# Fitting a minibinder to a ketosteroid isomerase-related protein

Let's begin with a proline. It sits beside a glycine in a helix of our target, a ketosteroid isomerase-related protein from Actinoplanes. Proline offers a rigid, nonpolar ring, while glycine, having no side chain, leaves room next to it.

Here is the target: MTDTRELIERFNAAWQRGDLATLSELLDEDVVYCPNAWDGPARTAHGRNAVIAVFAEQIGPTRTEQISHSPTERVGSGVTGQGSAGDSDAEEGGFGEGPVLGDVFASGERAVCEWQWQPAGDGTVLRGVDVYRVRDGRIVAKDVYGKITAPPPR

And here is our starting minibinder, 87 residues long: SRRRKVEKVVAILNDDGELEMIVLWFEDGSPAKVVAAEDVEEAREIERDGEVILELRLRMEDGERGLLRVRVDEDGNLVPVEDYEEL

Folding the sequences together gives this model.
């Protein structure tokens, strides 16, 4: 049985690298992704391909890693000339570049990951959690809950 | 035919090393496109100036078709060599 915490930590690392191939590998074929509503009316994405399309849009071309294969599958390149996995500040680049992923709490086939995000230019810090369901070593659901920081209008 | 400038292409392979999907970004700011392997209708190798170019006929989710022309660099990455050609 795959360790749920380890799976989510691998997912988070792939996300921070912009590694769509690893993200796709970790998703179940029938995964469901519920993004946060403040990006417009939230649209639940169903299926690995649809979810990767949303991730690709969220990460963007600049931050997406362009690697043809995992390092263990590279034939004849015993020395990695493409250098480190940190080919930008995507890991811990701080606020304004995307969420900073925090602690992961896991129990059985469920996990929660805390995050913070500081959109550029205004000092606001947004916070939230992602709720995961895992099955057979793959993510079957990712549900995003952003914290509302102002009371609803009357 | 219409042409769109391609910002980036990423190929995602499955565990067996076979194509699973292609991810495309265009420079016009439109949403990223994902084309499943089954919607790559045709793949041809074209030799041009001593360089091998892979020409892919893609069917988008909206049913529109186009030609993506890429070269494969020494790291195995797909590098667009021409604008995407809508058919």
């Amino acid at each position: 049985m795959t360790d749920t915490r380890e799976l989510i930590e691998r997912f988070n690392a792939a996300w921070q690298r912009g590694d769509l191939a690893t993200l796709s590998e970790l998703l179940d074929e029938d995964v469901v992704y519920c993004p946060n509503a403040w990006d417009g009316p939230a649209r639940t994405a169903h299926g690995r391909n649809a979810v990767i399309a949303v991730f690709a849009e969220q990460i963007g071309p600049t931050r997406t890693e362009q690697i043809s294969h995992s390092p263990t599958e590279r034939v004849g390149s015993g020395v990695t000339g493409q250098g480190s996995a940190g080919d930008s500040d995507a890991e811990e680049g701080g606020f304004g570049e995307g969420p900073v992923l925090g602690d992961v709490f896991a129990s059985g086939e469920r996990a929660v990951c805390e995050w913070q995000w500081q959109p550029a230019g205004d000092g606001t810090v947004l916070r939230g959690v992602d709720v995961y369901r895992v099955r057979d070593g793959r993510i079957v659901a990712k549900d995003v809950y952003g914290k509302i920081t102002a009371p609803p209008p009357r | 035919s219409r042409r769109r400038k391609v910002e980036k292409v990423v190929a995602i392979l499955n565990d067996d090393g076979e194509l699973e999907m292609i991810v495309l970004w265009f420079e016009d700011g439109s949403p990223a496109k994902v084309v499943a392997a089954e919607d790559v209708e045709e793949a041809r190798e074209i030799e041009r100036d001593g360089e091998v170019i892979l020409e892919l006929r893609l069917r988008m989710e909206d049913g529109e078709r186009g030609l993506l022309r890429v070269r494969v660099d020494e790291d195995g990455n797909l590098v667009p060599v021409e604008d995407y050609e809508e058919l």

All the structures and outcomes that follow are computer predictions, and none has been tested by experiment.

That proline is target P61, and the binder meets it with E7, K8 and W25. Elsewhere, binder I12 and V23 cover target L20, binder M21 and V34 lie against target I52, and binder N77 and L78 reach Q66 in a target loop. Every change we discuss is in the binder, made to the best design so far.

## Trial 1: W25V and N77L

We start with W25V in strand 3 and N77L in strand 8, and the variant ranks far lower than the start. The tryptophan spans target L20, A56, G60, P61 and T64 and hydrogen bonds to the A56 backbone, while the asparagine meets target Q66. The variant cannot be placed reliably, and this trial alone cannot say which change is responsible.

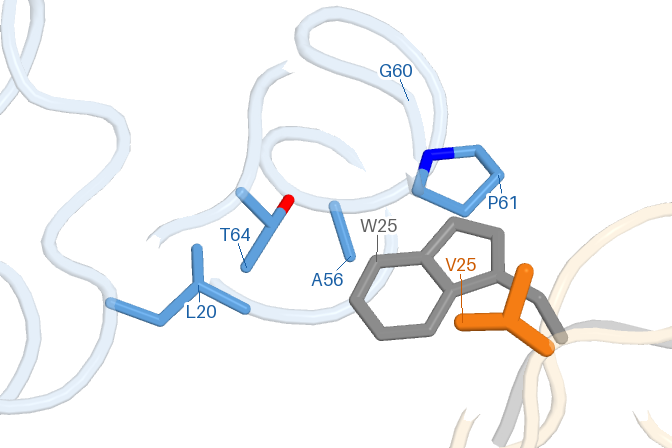
W25V laid onto the earlier pose near target L20, A56 and P61, with the old side chain gray, the new one orange and target residues blue. Each close-up shows one of several predicted models, with close polar atoms joined by dashes; some don't hold up in repeat predictions, and the text doesn't count them.

## Trial 2: I12Y, D15Y, E20K and W25F

Together, I12Y, D15Y, E20K and W25F score far below the start. The binder shifts, Y12 hydrogen bonds to the backbone of target E65, and Y15 only grazes the target. Position 20 trades its salt bridge with target R48 for one with E25. F25 loses target L20 and, lacking tryptophan's ring NH, the bond to A56. New contacts, you see, need not add up to a better design.

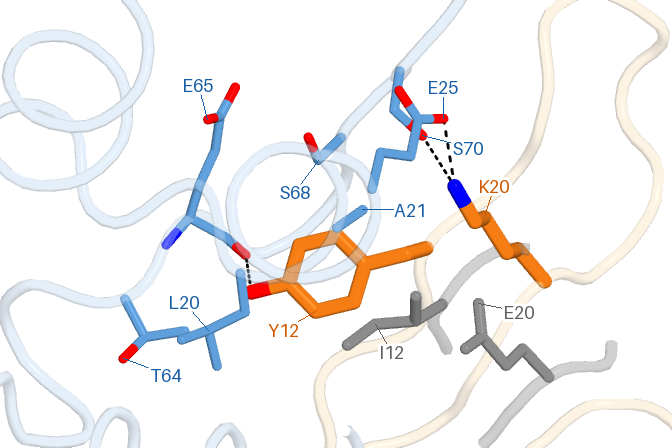
I12Y and E20K, with target L20, A21, E25, E65 and S68.

## Trial 3: E20D and I22L

With E20D and I22L, both in strand 3, the design ranks higher, and we carry both forward. The shorter aspartate only brushes target S24 and R48, where glutamate made a salt bridge to R48. Position 22 has no lasting target contact either way. Binder V34 picks up target N49, but the contacts do not clearly explain the gain.

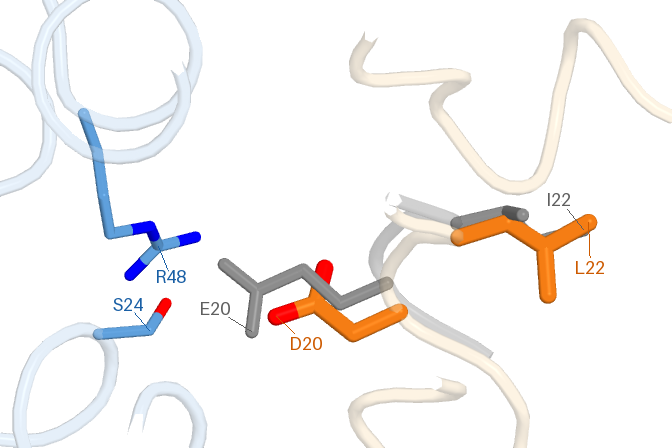
E20D and I22L, with target S24 and R48.

## Trial 4: D75E

D75E, in a loop, ranks about level with the best design so far and is not kept. Glutamate carries the same charge a little farther, earning just a glancing contact with target I67.

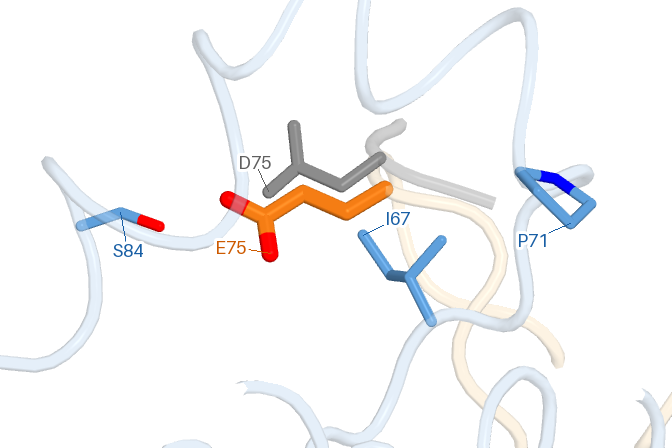
D75E, with target I67, P71 and S84.

## Trial 5: L78H

L78H, in strand 8, leaves the ranking essentially unchanged, so leucine stays. The leucine has no persistent target contact in this pose, and histidine merely skims target Q66, which binder K8 no longer rests against.

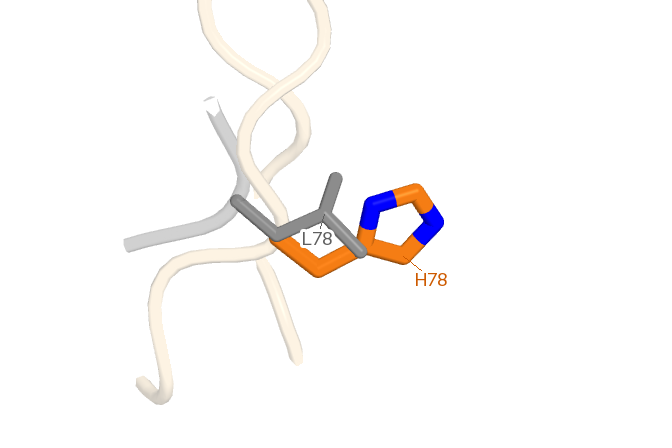
L78H, with no target residue close enough to draw.

## Trial 6: V34H and G76F

Next come V34H in strand 4 and G76F in strand 8, which rank far lower. Valine lies against target N49, I52 and A53; the more polar histidine keeps only A53, and F76 finds no steady partner. The pose shifts, giving binder D15 a salt bridge to target R138 but pulling binder V23 and W25 off target L20. That lost nonpolar cover may be the cost.

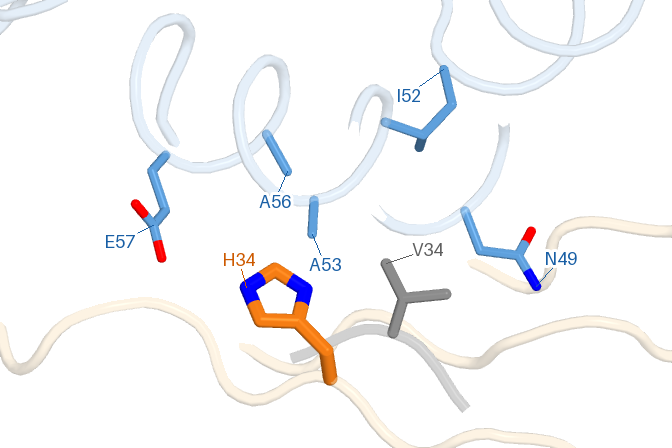
V34H, with target N49, I52 and A53.

## Trial 7: V10F and L13Q

The strand 2 pair V10F and L13Q scores far below the best design so far. Beforehand, V10 lightly touches target T64, E65 and Q66, and L13 leans on target H69. Afterward, no dependable pose emerges. Phenylalanine may be too bulky here, though we cannot separate that from the loss of leucine.

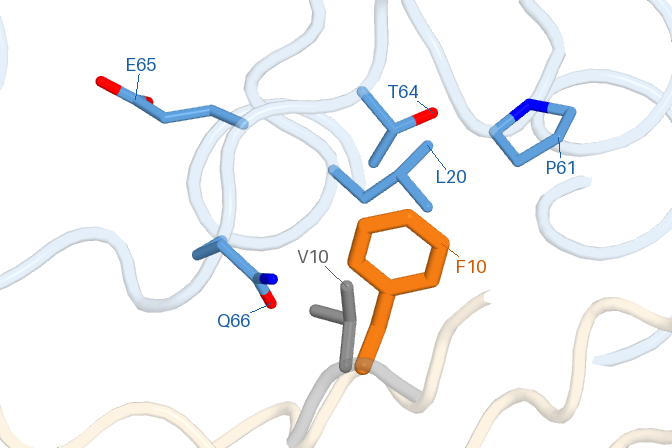
V10F laid onto the earlier pose, with target T64, E65 and Q66.

## Trial 8: W25V

Now W25V comes alone, and it ranks far lower. Again the binder has no reliable placement, so this change is damaging by itself. Valine is presumably too small to stretch from target L20 to P61, and its side chain cannot hydrogen bond to A56.

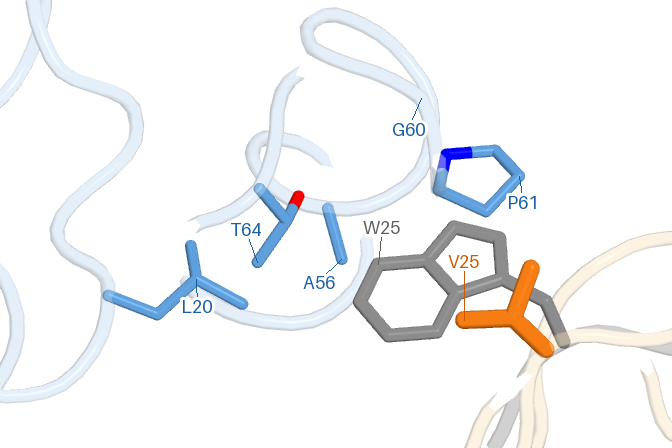
W25V laid onto the earlier pose, with target L20, A56, G60, P61 and T64.

## Trial 9: N77Y

N77Y, in strand 8, scores above the best design so far and takes its place. Asparagine touches target Q66 and hydrogen bonds to the I67 backbone. Tyrosine gives up that bond but lies along Q66, I67 and S68. As the pose shifts, binder D75 gains a backbone hydrogen bond to target S68, and binder G76 pairs backbone to backbone with target H69. The broad ring seems to seat this edge of the binder against the loop.

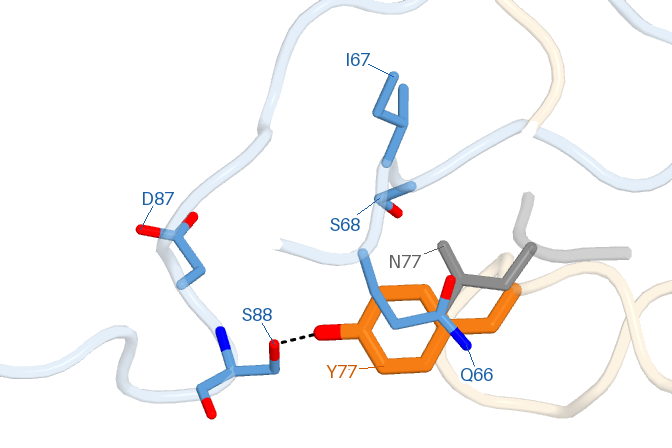
N77Y, with the old binder laid onto the new pose beside target Q66, I67 and S68.

## Trial 10: L13P and E18K

L13P in strand 2 and E18K in a loop rank about the same, and neither is kept. Leucine by now reaches target H69, V79 and G81, whereas proline meets G83. Position 18 makes no steady contact with either charge. Apparently those leucine contacts are dispensable.

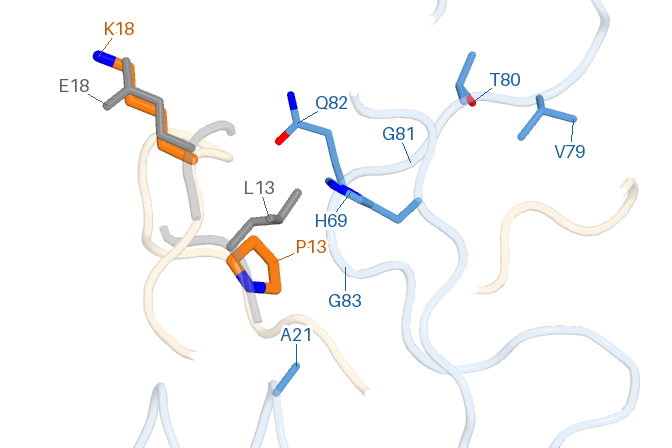
L13P and E18K, with target H69, V79, G81 and G83.

## Trial 11: D20M, S30G, R44E and V72T

Combining D20M, S30G, R44E and V72T sends the design far lower in rank. T72 gains a hydrogen bond to the backbone of target H69. However, M20 removes the negative charge near target R48, G30 loses a faint touch on target E57, and binder A32 comes off target A56. R44E reverses a charge without contacting the target, and might affect the binder's own fold. No single cause stands out.

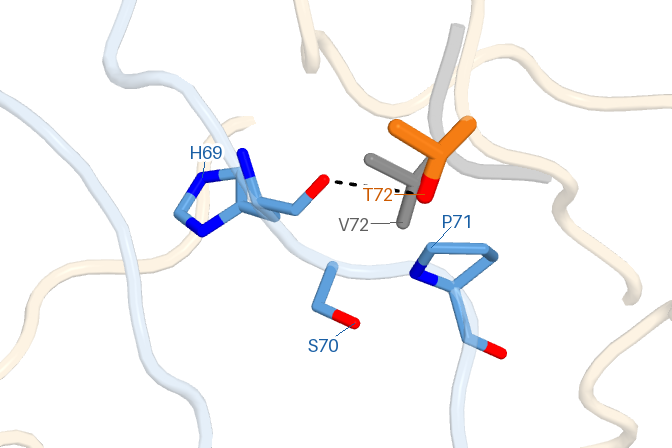
V72T, with target H69, S70 and P71.

## Trial 12: N14D

The loop change N14D roughly ties with the best design so far and is left behind. Neither side chain holds a target contact, which is probably why the added charge matters little.

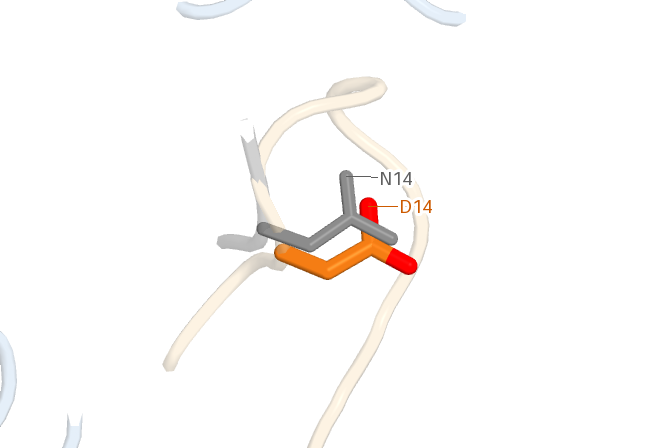
N14D, with no target residue near enough to show.

## Trial 13: A11Y, L13T, V34M and G76S

A variant carrying A11Y, L13T, V34M and G76S ranks far lower. Positions 11 and 76 lose their backbone hydrogen bonds to target H69, although T13 makes a new bond there. M34 retains only target N49, and in the shifted pose binder M21 leaves target I52 and binder W25 leaves target L20. Disturbing both the loop pairing and the nonpolar patch plausibly explains the fall.

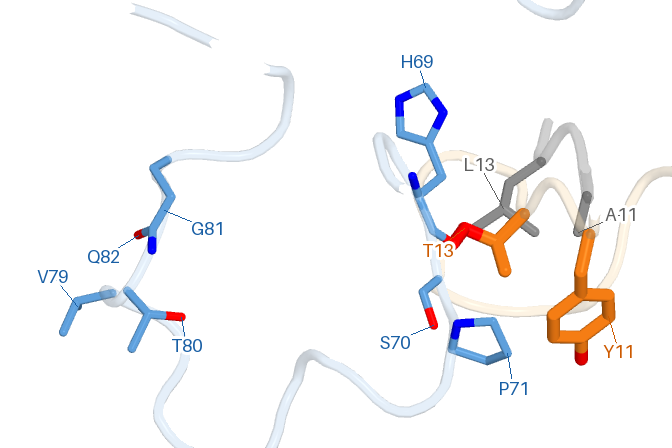
L13T and A11Y, with target H69, V79 and G81.

## Trial 14: Y77R

Y77R scores below the best design so far. Arginine keeps target Q66 but not I67 or S68, and binder V10 also loses target I67. Set beside the asparagine result, this suggests that the loop suits a flat aromatic ring better than a flexible polar side chain, short or long.

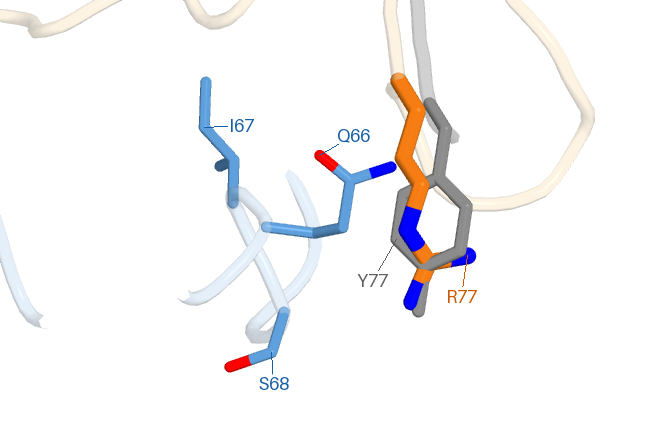
Y77R, with the old binder laid onto the new pose by target Q66, I67 and S68.

## Trial 15: L13P, A32V, E64K and D75E

Together, L13P, A32V, E64K and D75E rank higher, and all four go forward. V32, in a loop, keeps alanine's contacts with target A56 and E57 and adds A53. P13 now meets target T80, E75 preserves the backbone bond to target S68, and K64 has no steady target partner. Valine's fuller fit is a tempting explanation, since L13P and D75E appeared in neutral trials, but nothing isolates it.

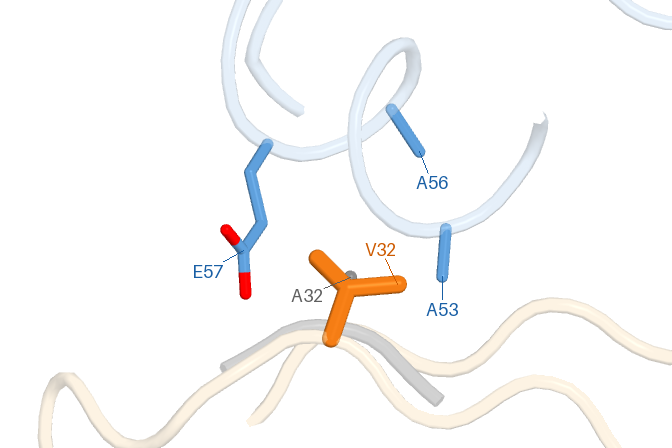
A32V, with target A53, A56 and E57.

## Trial 16: W25M

W25M ranks far lower than the best design so far, with no trustworthy pose. Methionine is long and nonpolar, but that is evidently not enough. The surface around target G60 and P61 appears to need tryptophan's broad ring, its hydrogen bond, or both.

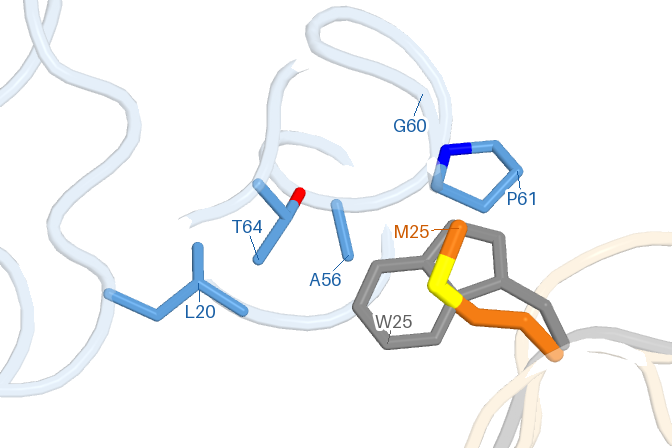
W25M laid onto the earlier pose, with target L20, A56, G60 and P61.

## Trial 17: Y77P and L78D

With Y77P and L78D in strand 8, the design ranks lower. Tyrosine covers target Q66 through S68, and leucine now lies against target H69 and V75; their replacements only graze Q66. The pose shifts, and the backbone bonds from binder E75 and G76 disappear. Proline may distort the strand, and aspartate is likely a poor neighbor for the target's valine.

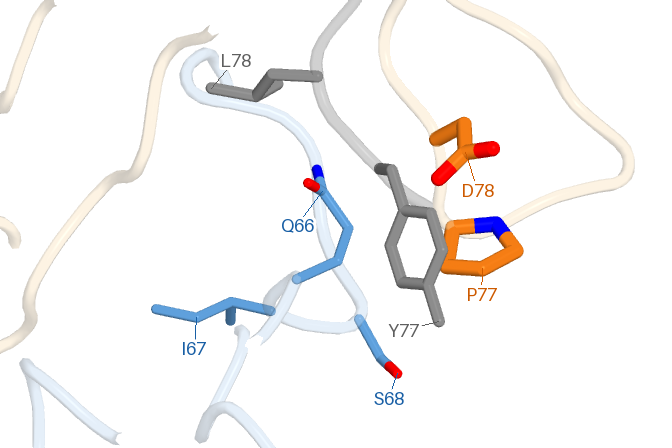
L78D and Y77P, with the old binder laid onto the new pose near target Q66, I67 and S68.

## Trial 18: G17V, M21L, V34L and E75Y

G17V, M21L, V34L and E75Y score far below the best design so far. Beforehand, binder M21 and V34 share target N49 and I52, G17 skims target G78 and T80, and E75 bonds to target S68. The variant has no reliable pose to inspect. Crowding is possible, but we cannot assign it to a position.

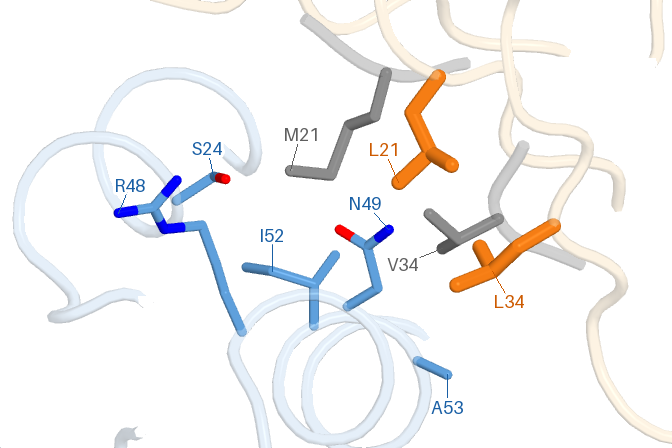
V34L and M21L, with target N49, I52 and A53.

## What this target wants

The overall best is the design from trial 15, which ranks far higher than the start and has a confidently predicted interface. It carries L13P, E20D, I22L, A32V, E64K, D75E and N77Y.

Here is its sequence: SRRRKVEKVVAIPNDDGELDMLVLWFEDGSPVKVVAAEDVEEAREIERDGEVILELRLRMEDGKRGLLRVRVDEEGYLVPVEDYEEL

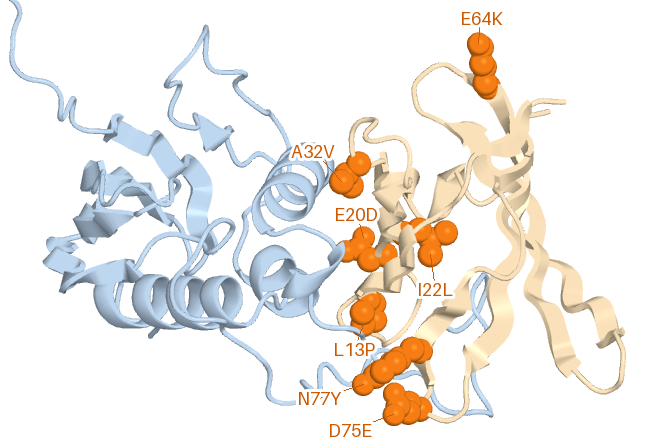
The whole final complex, with the target pale blue, the binder pale orange and side chains that differ from the start as orange spheres.

So what do the predictions favor? First, tryptophan at binder position 25, lying across target L20, G60 and P61 and bonding to the A56 backbone. Second, tyrosine at 77 along target Q66 to S68, supported by backbone hydrogen bonds from 75 and 76. Single changes back both side-chain choices.

With less certainty, they favor nonpolar side chains against the target's helices: binder I12 and V23 on target L20, binder M21 and V34 on target I52, and binder V32 on target A53 and A56. Around these, binder K8 bonds to the backbone of target P61 and T64, and the acidic binder D20 pairs with target R48 in the final model.

The predictions argue against valine or methionine at 25 and arginine at 77. Larger residues at 10 or 34, replacing glycine at 76 and removing the acid at 20 are also suspect, though each was tried only alongside other changes. And be wary of any new polar contact that comes at the price of pulling the binder's tryptophan away from target L20.